# Substitutions in an antibody Fv against a Medicago truncatula protein

The binder, an antibody Fv, covers a surface of loops and short strands where exposed aromatic side chains lie near a lysine. This surface belongs to a putative non-specific serine/threonine protein kinase from Medicago truncatula, and the sequence may represent a single domain.

Target: MFDSPTHDLRGTVSPNLGNLSFLVILDLKNNSFGGQLPTELCSLCRLKVLDFSYNEFVGGIPNALGDLSQLQYLYLGANNFSGFLPQSIGNLRRLKVLKIGNNKLSRLIPQTISNMSSLEYLGLPFNYFSGGK

Starting design: VH: QVQLQESGPGLVKPSETLSLTCSVSGGSIRGRSWTWIRQPPGKGLEWVGYIAVKDRTDYNPSLKSRITISVAPSKNHFSLELTSMTAADTAVYYCARPKDYDDLGLDYWGQGTLVTVSS VL: DIVMTQSPVSLPVTPGEPASISCNSSQSLAISKKFIQLDWYLQKPGQSPKLMIYLASKRAFGVPDRFSGSGSGTDFTLKISRVEAEDVGVYYCMQSLQSPLTFGPGTRVDIK

Predicted starting complex, target first:
Amino acid sequence: MFDSPTHDLRGTVSPNLGNLSFLVILDLKNNSFGGQLPTELCSLCRLKVLDFSYNEFVGGIPNALGDLSQLQYLYLGANNFSGFLPQSIGNLRRLKVLKIGNNKLSRLIPQTISNMSSLEYLGLPFNYFSGGK
Amino acid sequence: QVQLQESGPGLVKPSETLSLTCSVSGGSIRGRSWTWIRQPPGKGLEWVGYIAVKDRTDYNPSLKSRITISVAPSKNHFSLELTSMTAADTAVYYCARPKDYDDLGLDYWGQGTLVTVSS
Amino acid sequence: DIVMTQSPVSLPVTPGEPASISCNSSQSLAISKKFIQLDWYLQKPGQSPKLMIYLASKRAFGVPDRFSGSGSGTDFTLKISRVEAEDVGVYYCMQSLQSPLTFGPGTRVDIK
């Protein structure tokens, strides 16, 4: 478990965190981290919880995030993520909670969300999604 | 538990600016989304707008040029300013918050405050 | 804008009997089968609105089992299985799929 919630930490997330293949929980909420999500994090095949909420992250949500087949909780809200919610989000068949509100995400919400049979909570508001503004 | 209370003038002259404050107790204003709803007497509910995390705002297009919603974190308040008031703006004004920071369902409401526009 | 309509405008009820309120949207409110962006509010006389049902069918905290919501897409129903005197007020549906957030015109439920 790597956990640094509710600190005034700054900087970017190192791609080298993707080398910690044993990680089950990665929690960096309530900090001042910026930059883009390194796609190397999408190789954390044992990850069940990813919480980067309440930071200053920018850029897109990586398409490869759908490779985190064990993920149950994904919290990316209250950042500056832009671009689209990728269709591959629907590959997260174990995901119970998706919270990505309060970002700059745009375009349509992926129809692949209907494939996510484990999903119990979906938090999308406060973005720029088409049709759901 | 979170509680919301509106405050401001009950009477506003035509063409003047309405300024309302919502005081929040039992919770922090920071990291949250905050909504204003209004209801003309005997009429239905109308969404005015919200302010979300990082001061992102969205306003009803029918009012957009006249609205400013803002947060005063040091006072744990958020506010509504509505310029160029007319009789059509007479309403009970409610402040509200969703149950969760990324939810639009409004589970926490103030008591409402009547604002009358009269000459 | 998504236009919301409700019927009936007024619904006189007898305590102990069922009641049903309809709400329609001008376009689908479904993100998926599970996530339908339709809420129901009750405004009792002299009070602020209170959230009753969210996601079309889920009861908010403290809402009695006699309240149920149903519907998918554009047609929605709020049902009260056995009306009680405290259920009197105006019921509003609201869509939260897109800005501006819009309410139905309300259905007044009153005792006969």

All structures and binding effects are computed, not measured. Binder residues are marked HC (heavy chain) or LC (light chain) and numbered sequentially along each chain; unmarked residues are the target's. Each step modifies the baseline, the best design so far, and is compared with it.

## Step 1: HC A52T

HC A52, in CDR-H2, rests against F126. Predicted affinity following the threonine substitution is roughly maintained, and the baseline stays. Threonine keeps the same contact, suggesting room for a slightly larger residue, while HC R56 changes hydrogen-bond partners.

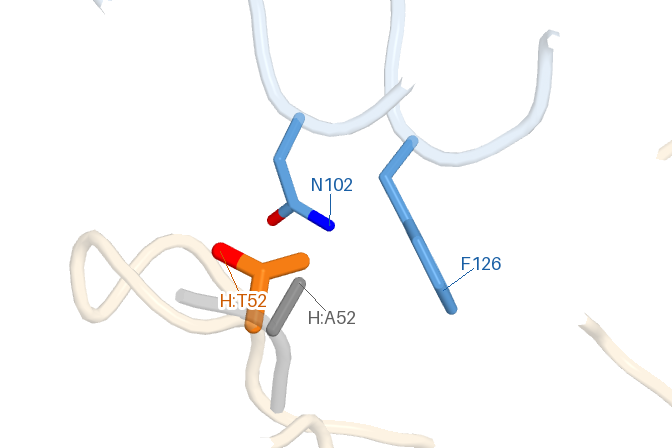
HC A52T near N102 and F126, with the old side chain gray, the new one orange and target residues blue. Here and below, any dashes link polar atoms that lie close in one sampled model; the discussion ignores those that don't recur across predictions.

## Step 2: HC D102R

HC D102, in CDR-H3, lies against K99, Y121, G123 and P125 and hydrogen-bonds to Y121. Arginine is predicted to be a strongly affinity-reducing change and is dropped. The variant cannot be placed reliably; a long, positive side chain plausibly crowds this site and repels K99.

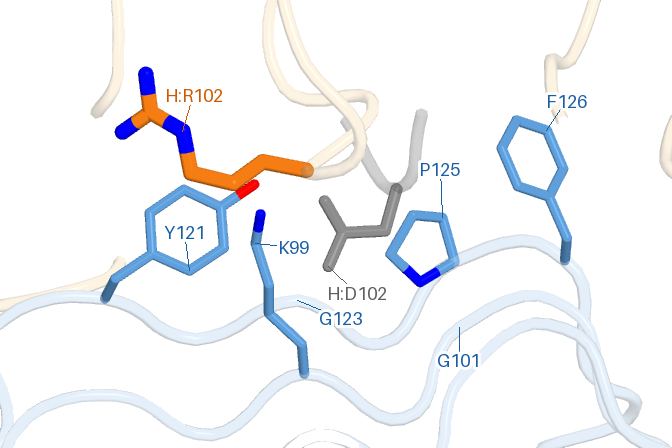
HC D102R overlaid on the baseline pose, near K99, Y121 and P125.

## Step 3: HC D100G/D102I

In CDR-H3, HC D100 forms a salt bridge with K99, and HC D102 touches K99 and Y121. Binding probably deteriorates sharply, so neither substitution is kept. No dependable pose emerges. Removing both negative charges beside K99 is a likely cause.

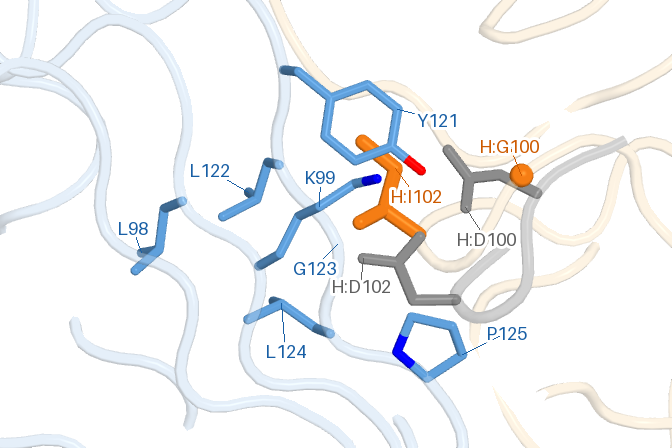
HC D100G/D102I overlaid on the baseline pose, near K99 and Y121.

## Step 4: HC D102N and LC K34L

HC D102 hydrogen-bonds to Y121, and LC K34, in CDR-L1, to the backbone of S117 and L119. The modelled complex is much looser than the baseline, which stands. Asparagine stays against K99 and bonds to Y121 and the I100 and G101 backbone, while leucine only grazes L119. The lost negative charge or the lost lysine bonds could be responsible.

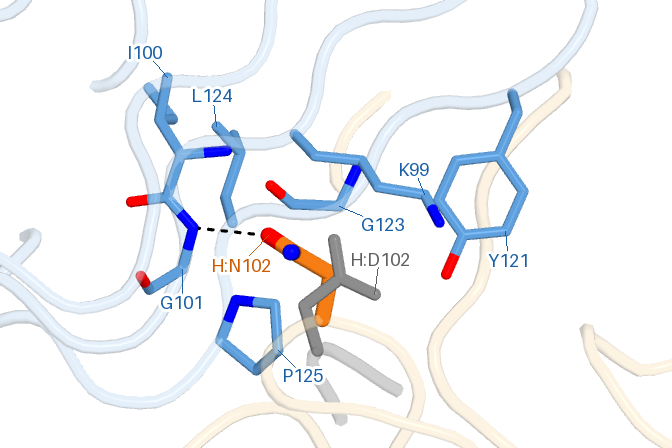
HC D102N with K99, I100, G101 and Y121.

## Step 5: HC V53I/K54E/D100F and LC L97N

HC V53 touches A78 and N102, HC K54 pairs with E56, HC D100 pairs with K99, and LC L97 meets G132. The set is expected to weaken binding greatly and is discarded. Its pose is uncertain, but giving up both salt bridges and placing a glutamate near E56 may explain the loss.

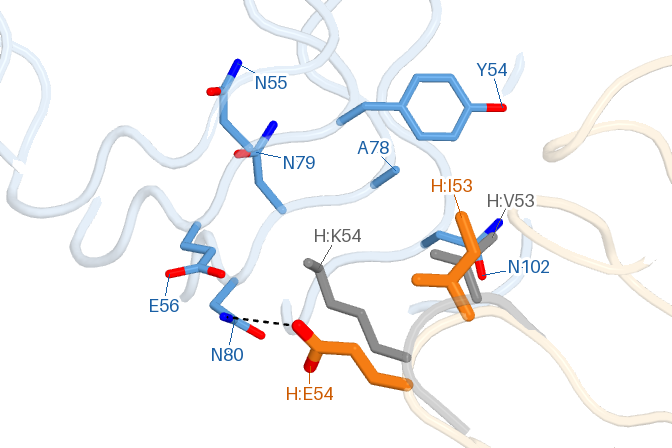
HC V53I/K54E with E56, A78 and N102.

## Step 6: LC F35L

LC F35, in CDR-L1, lies across L119, E120, Y121 and L122. Predicted affinity decreases steeply with leucine, so phenylalanine stays. There is no reliable pose to inspect, but a smaller, branched side chain probably cannot cover this stretch as a flat ring does.

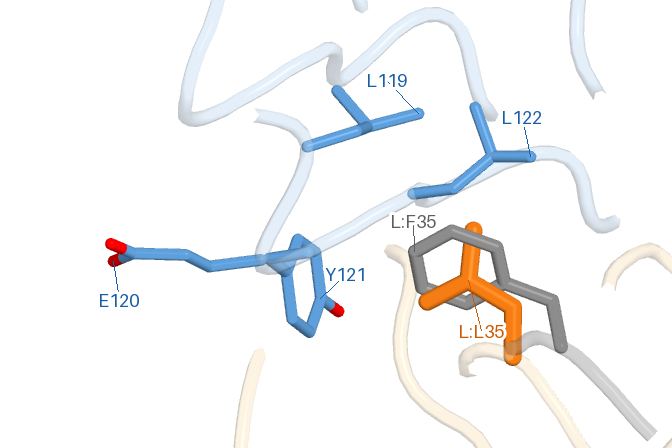
LC F35L with L119 through L122.

## Step 7: HC Y101F and LC S99Y

HC Y101, in CDR-H3, contacts Y54, G77 and K99, and its backbone bonds to N102. LC S99, in CDR-L3, brushes K133. The pair is computed to reduce affinity and is not retained. Phenylalanine keeps only Y54 and G77, while the new tyrosine reaches F126. The lost contacts may outweigh that gain, though neither substitution is isolated.

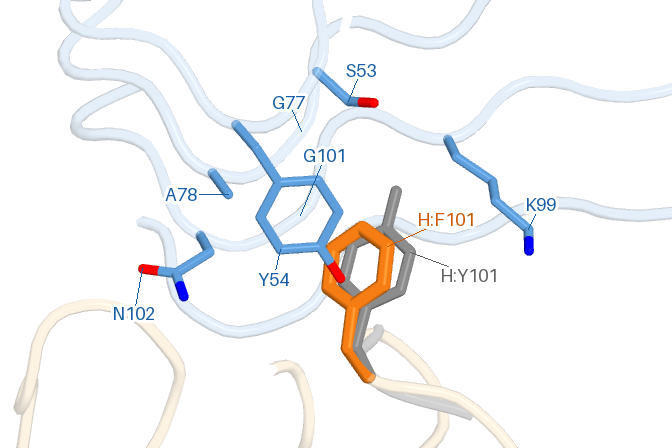
HC Y101F with Y54, G77, K99 and N102.

## Step 8: HC D58N/D103N

HC D58, in CDR-H2, has no stable target contact, and HC D103, in CDR-H3, only skims Y121, P125 and F126. Binding probably improves, and this variant becomes the baseline.

The pose shifts: HC N58 and framework HC W47 meet F126, HC N103 rests on Y121, and HC K54 reaches N30 and N31. HC S33 and HC A52 leave F126, and HC G31 loses its bond to Y54. Neutral amides may be easier than carboxylates to bury against aromatic rings, although the individual contributions are unknown.

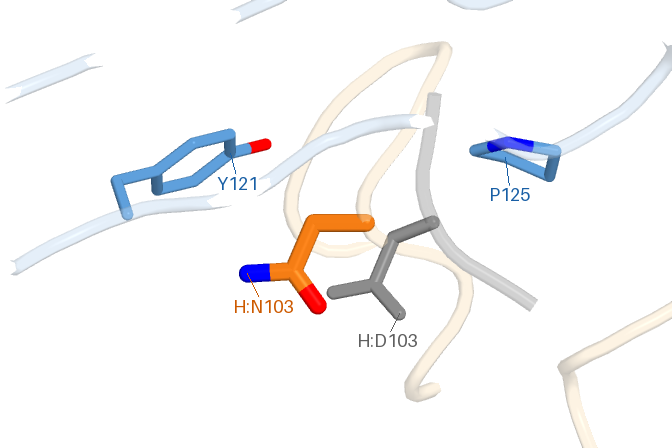
HC D103N with Y121 and P125.

## Step 9: LC S28G

LC S28, in CDR-L1, sits against K133. With glycine, the complex is likely far looser, and serine is retained. Glycine scarcely reaches G132, yet the heavy chain gains contacts, including a salt bridge from HC K54 to D8. The contacts do not explain so large a loss; added loop flexibility might.

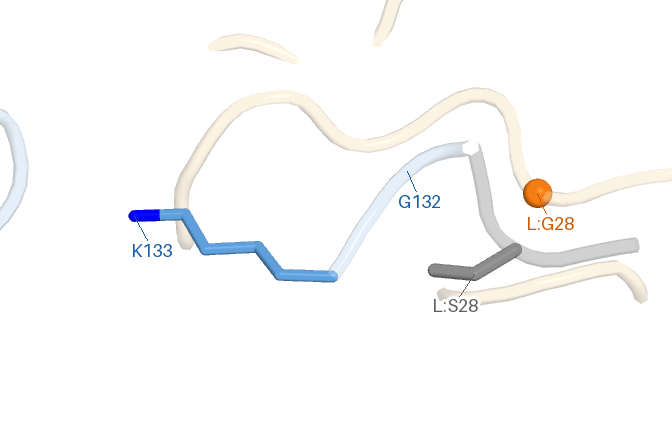
LC S28G with G132 and K133.

## Step 10: LC F35R/S99L

LC F35 covers L119 through L122, and LC S99 now touches F126. The pair is expected to weaken binding severely and is dropped. No trustworthy pose results. Given step 6, losing the aromatic ring could be enough to account for this.

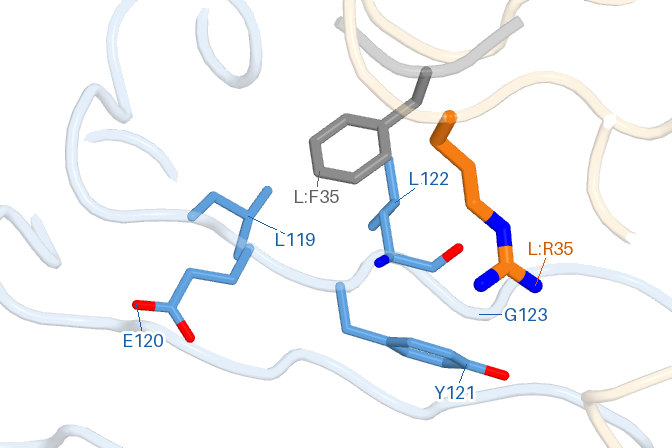
LC F35R with L119 through G123.

## Step 11: HC V53A/D100T/L104V and LC S28A

HC V53 now touches Y54, HC D100 pairs with K99, HC L104 lies on P125 and F126, and LC S28 meets K133. Predicted affinity decreases greatly, leaving the baseline in place. The pose is unresolved, but shortening hydrophobic side chains while removing a salt bridge plausibly costs both fit and attraction.

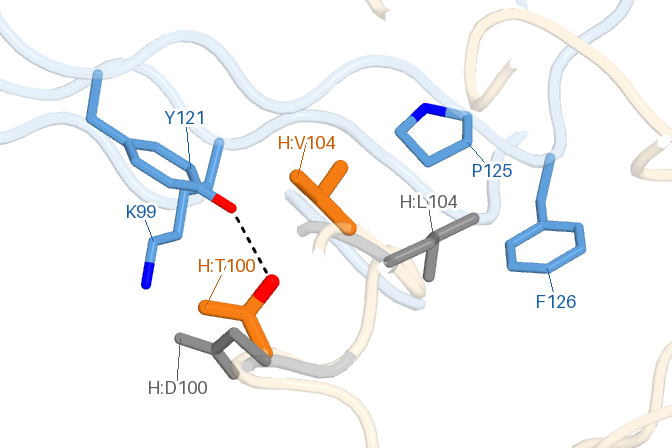
HC D100T/L104V with K99, P125 and F126.

## Step 12: HC V53L

HC V53, in CDR-H2, rests on Y54. Leucine is predicted to be an affinity-enhancing change and enters the baseline. It keeps Y54 and also reaches N30, so its extra length probably fills space that valine leaves open.

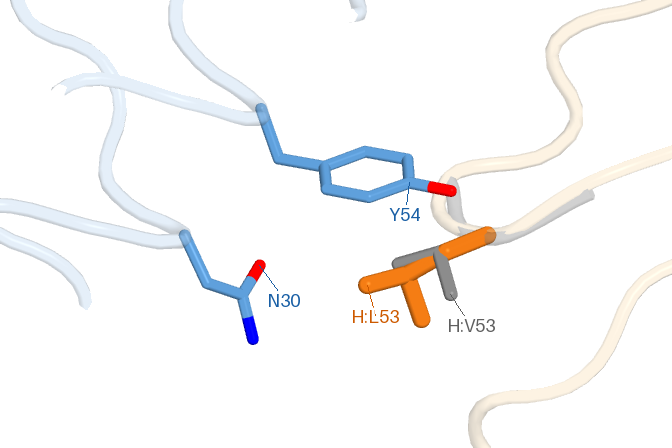
HC V53L with N30 and Y54.

## Step 13: LC L97M

LC L97, in CDR-L3, makes only glancing contact with P125. Binding probably persists about unchanged, and the substitution is not adopted. Methionine merely brushes I109, suggesting that neither side chain contributes much.

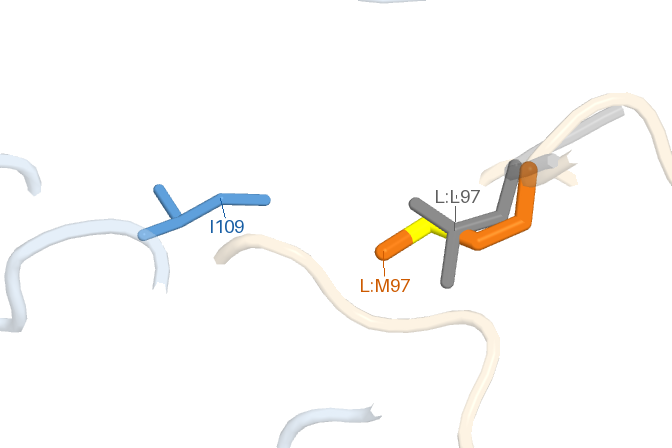
LC L97M with I109.

## Step 14: HC R30S/R56Y/Y101F and LC A30S

HC R56, in CDR-H2, contacts Y54 and A78 and hydrogen-bonds to N79 and N102. HC Y101 touches Y54, G77 and K99, while HC R30 and LC A30 lack stable contacts. The modelled complex is much looser, and the baseline holds.

HC Y56 keeps only A78 and N102, HC F101 keeps only K99, and HC D102 loses a salt bridge to K99. Both serines remain unengaged. New hydrogen bonds elsewhere to N102 and Y121 apparently fail to compensate.

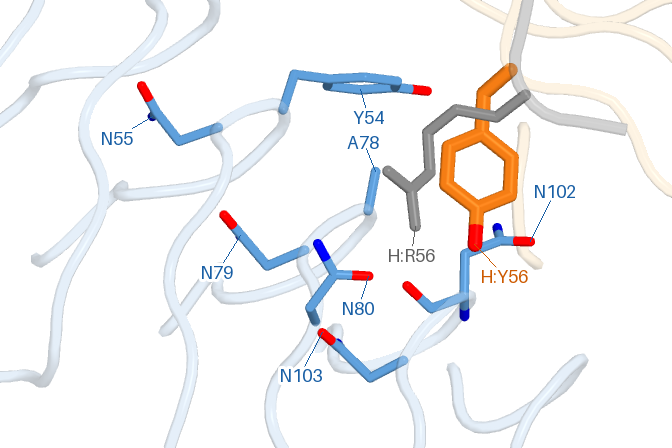
HC R56Y with Y54, A78, N79 and N102.

## Step 15: HC L53F/N58R/D100G and LC S32E

HC L53 touches N30 and Y54, HC N58 meets F126, HC D100 pairs with K99, and LC S32 grazes I113 and S114. The set is expected to weaken binding greatly and is discarded.

Arginine bonds to the N103 and F126 backbone and glutamate meets I113, but phenylalanine hardly engages and glycine loses the salt bridge. Every variant replacing HC D100 fares poorly, which implicates that bridge, though each carries other substitutions.

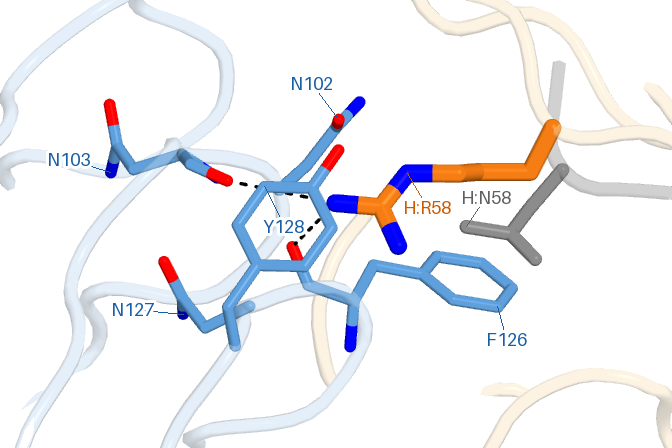
HC N58R with N103 and F126.

## Step 16: HC R30S/Y50R/A52T/G105R

In CDR-H2, HC Y50 lies against F126 and HC A52 brushes Y54. HC R30 and HC G105 have no stable target contacts. Predicted affinity increases, and all four substitutions are kept.

HC R50 retains F126 and hydrogen-bonds to N102, HC T52 packs against and bonds to Y54, and the HC D102 backbone gains a bond to Y121. HC S30 and HC R105 remain unengaged, so the CDR-H2 pair is the likelier source of the gain. Threonine, neutral in step 1, may benefit from the shifted pose.

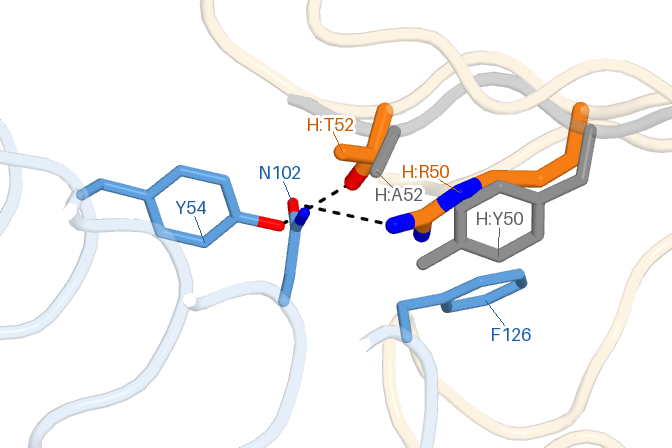
HC Y50R/A52T with Y54, N102 and F126.

## The resulting design

The best design combines HC R30S/Y50R/A52T/V53L/D58N/D103N/G105R with the original light chain. It is predicted to bind far better than the start, with a confidently modelled interface.

Final design: VH: QVQLQESGPGLVKPSETLSLTCSVSGGSISGRSWTWIRQPPGKGLEWVGRITLKDRTNYNPSLKSRITISVAPSKNHFSLELTSMTAADTAVYYCARPKDYDNLRLDYWGQGTLVTVSS VL: DIVMTQSPVSLPVTPGEPASISCNSSQSLAISKKFIQLDWYLQKPGQSPKLMIYLASKRAFGVPDRFSGSGSGTDFTLKISRVEAEDVGVYYCMQSLQSPLTFGPGTRVDIK

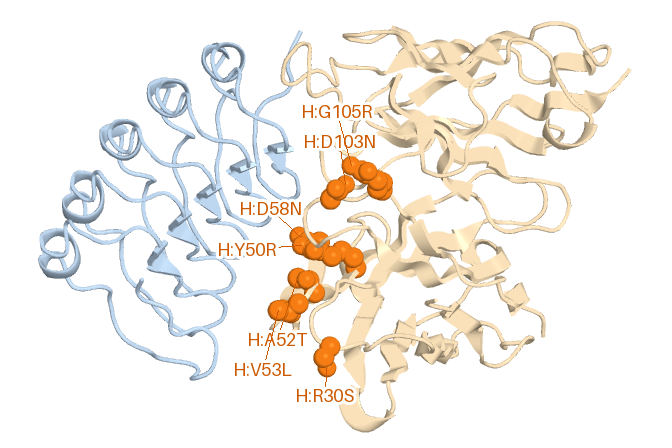
The whole final complex, with the target pale blue, the binder pale orange and side chains that differ from the start as orange spheres.

## What this target wants from a binder

The predictions favor aspartates at HC 100 and 102 facing K99, tyrosine at HC 101, and an aromatic ring at LC 35 across L119 through L122. Around Y121 and F126, they favor neutral asparagines at HC 58 and 103, alongside hydrophobic HC W47 and HC L104. In CDR-H2, they favor leucine at HC 53 and threonine at HC 52 against Y54, with arginines at HC 50 and 56 donating hydrogen bonds to N102.

The clearest substitutions to avoid, each predicted to be very costly alone, are HC D102R, LC F35L and LC S28G. Combined substitutions also argue, less directly, against removing the HC D100 charge, the HC Y101 hydroxyl, or the long basic side chains of HC R56 and LC K34 that reach the target's backbone.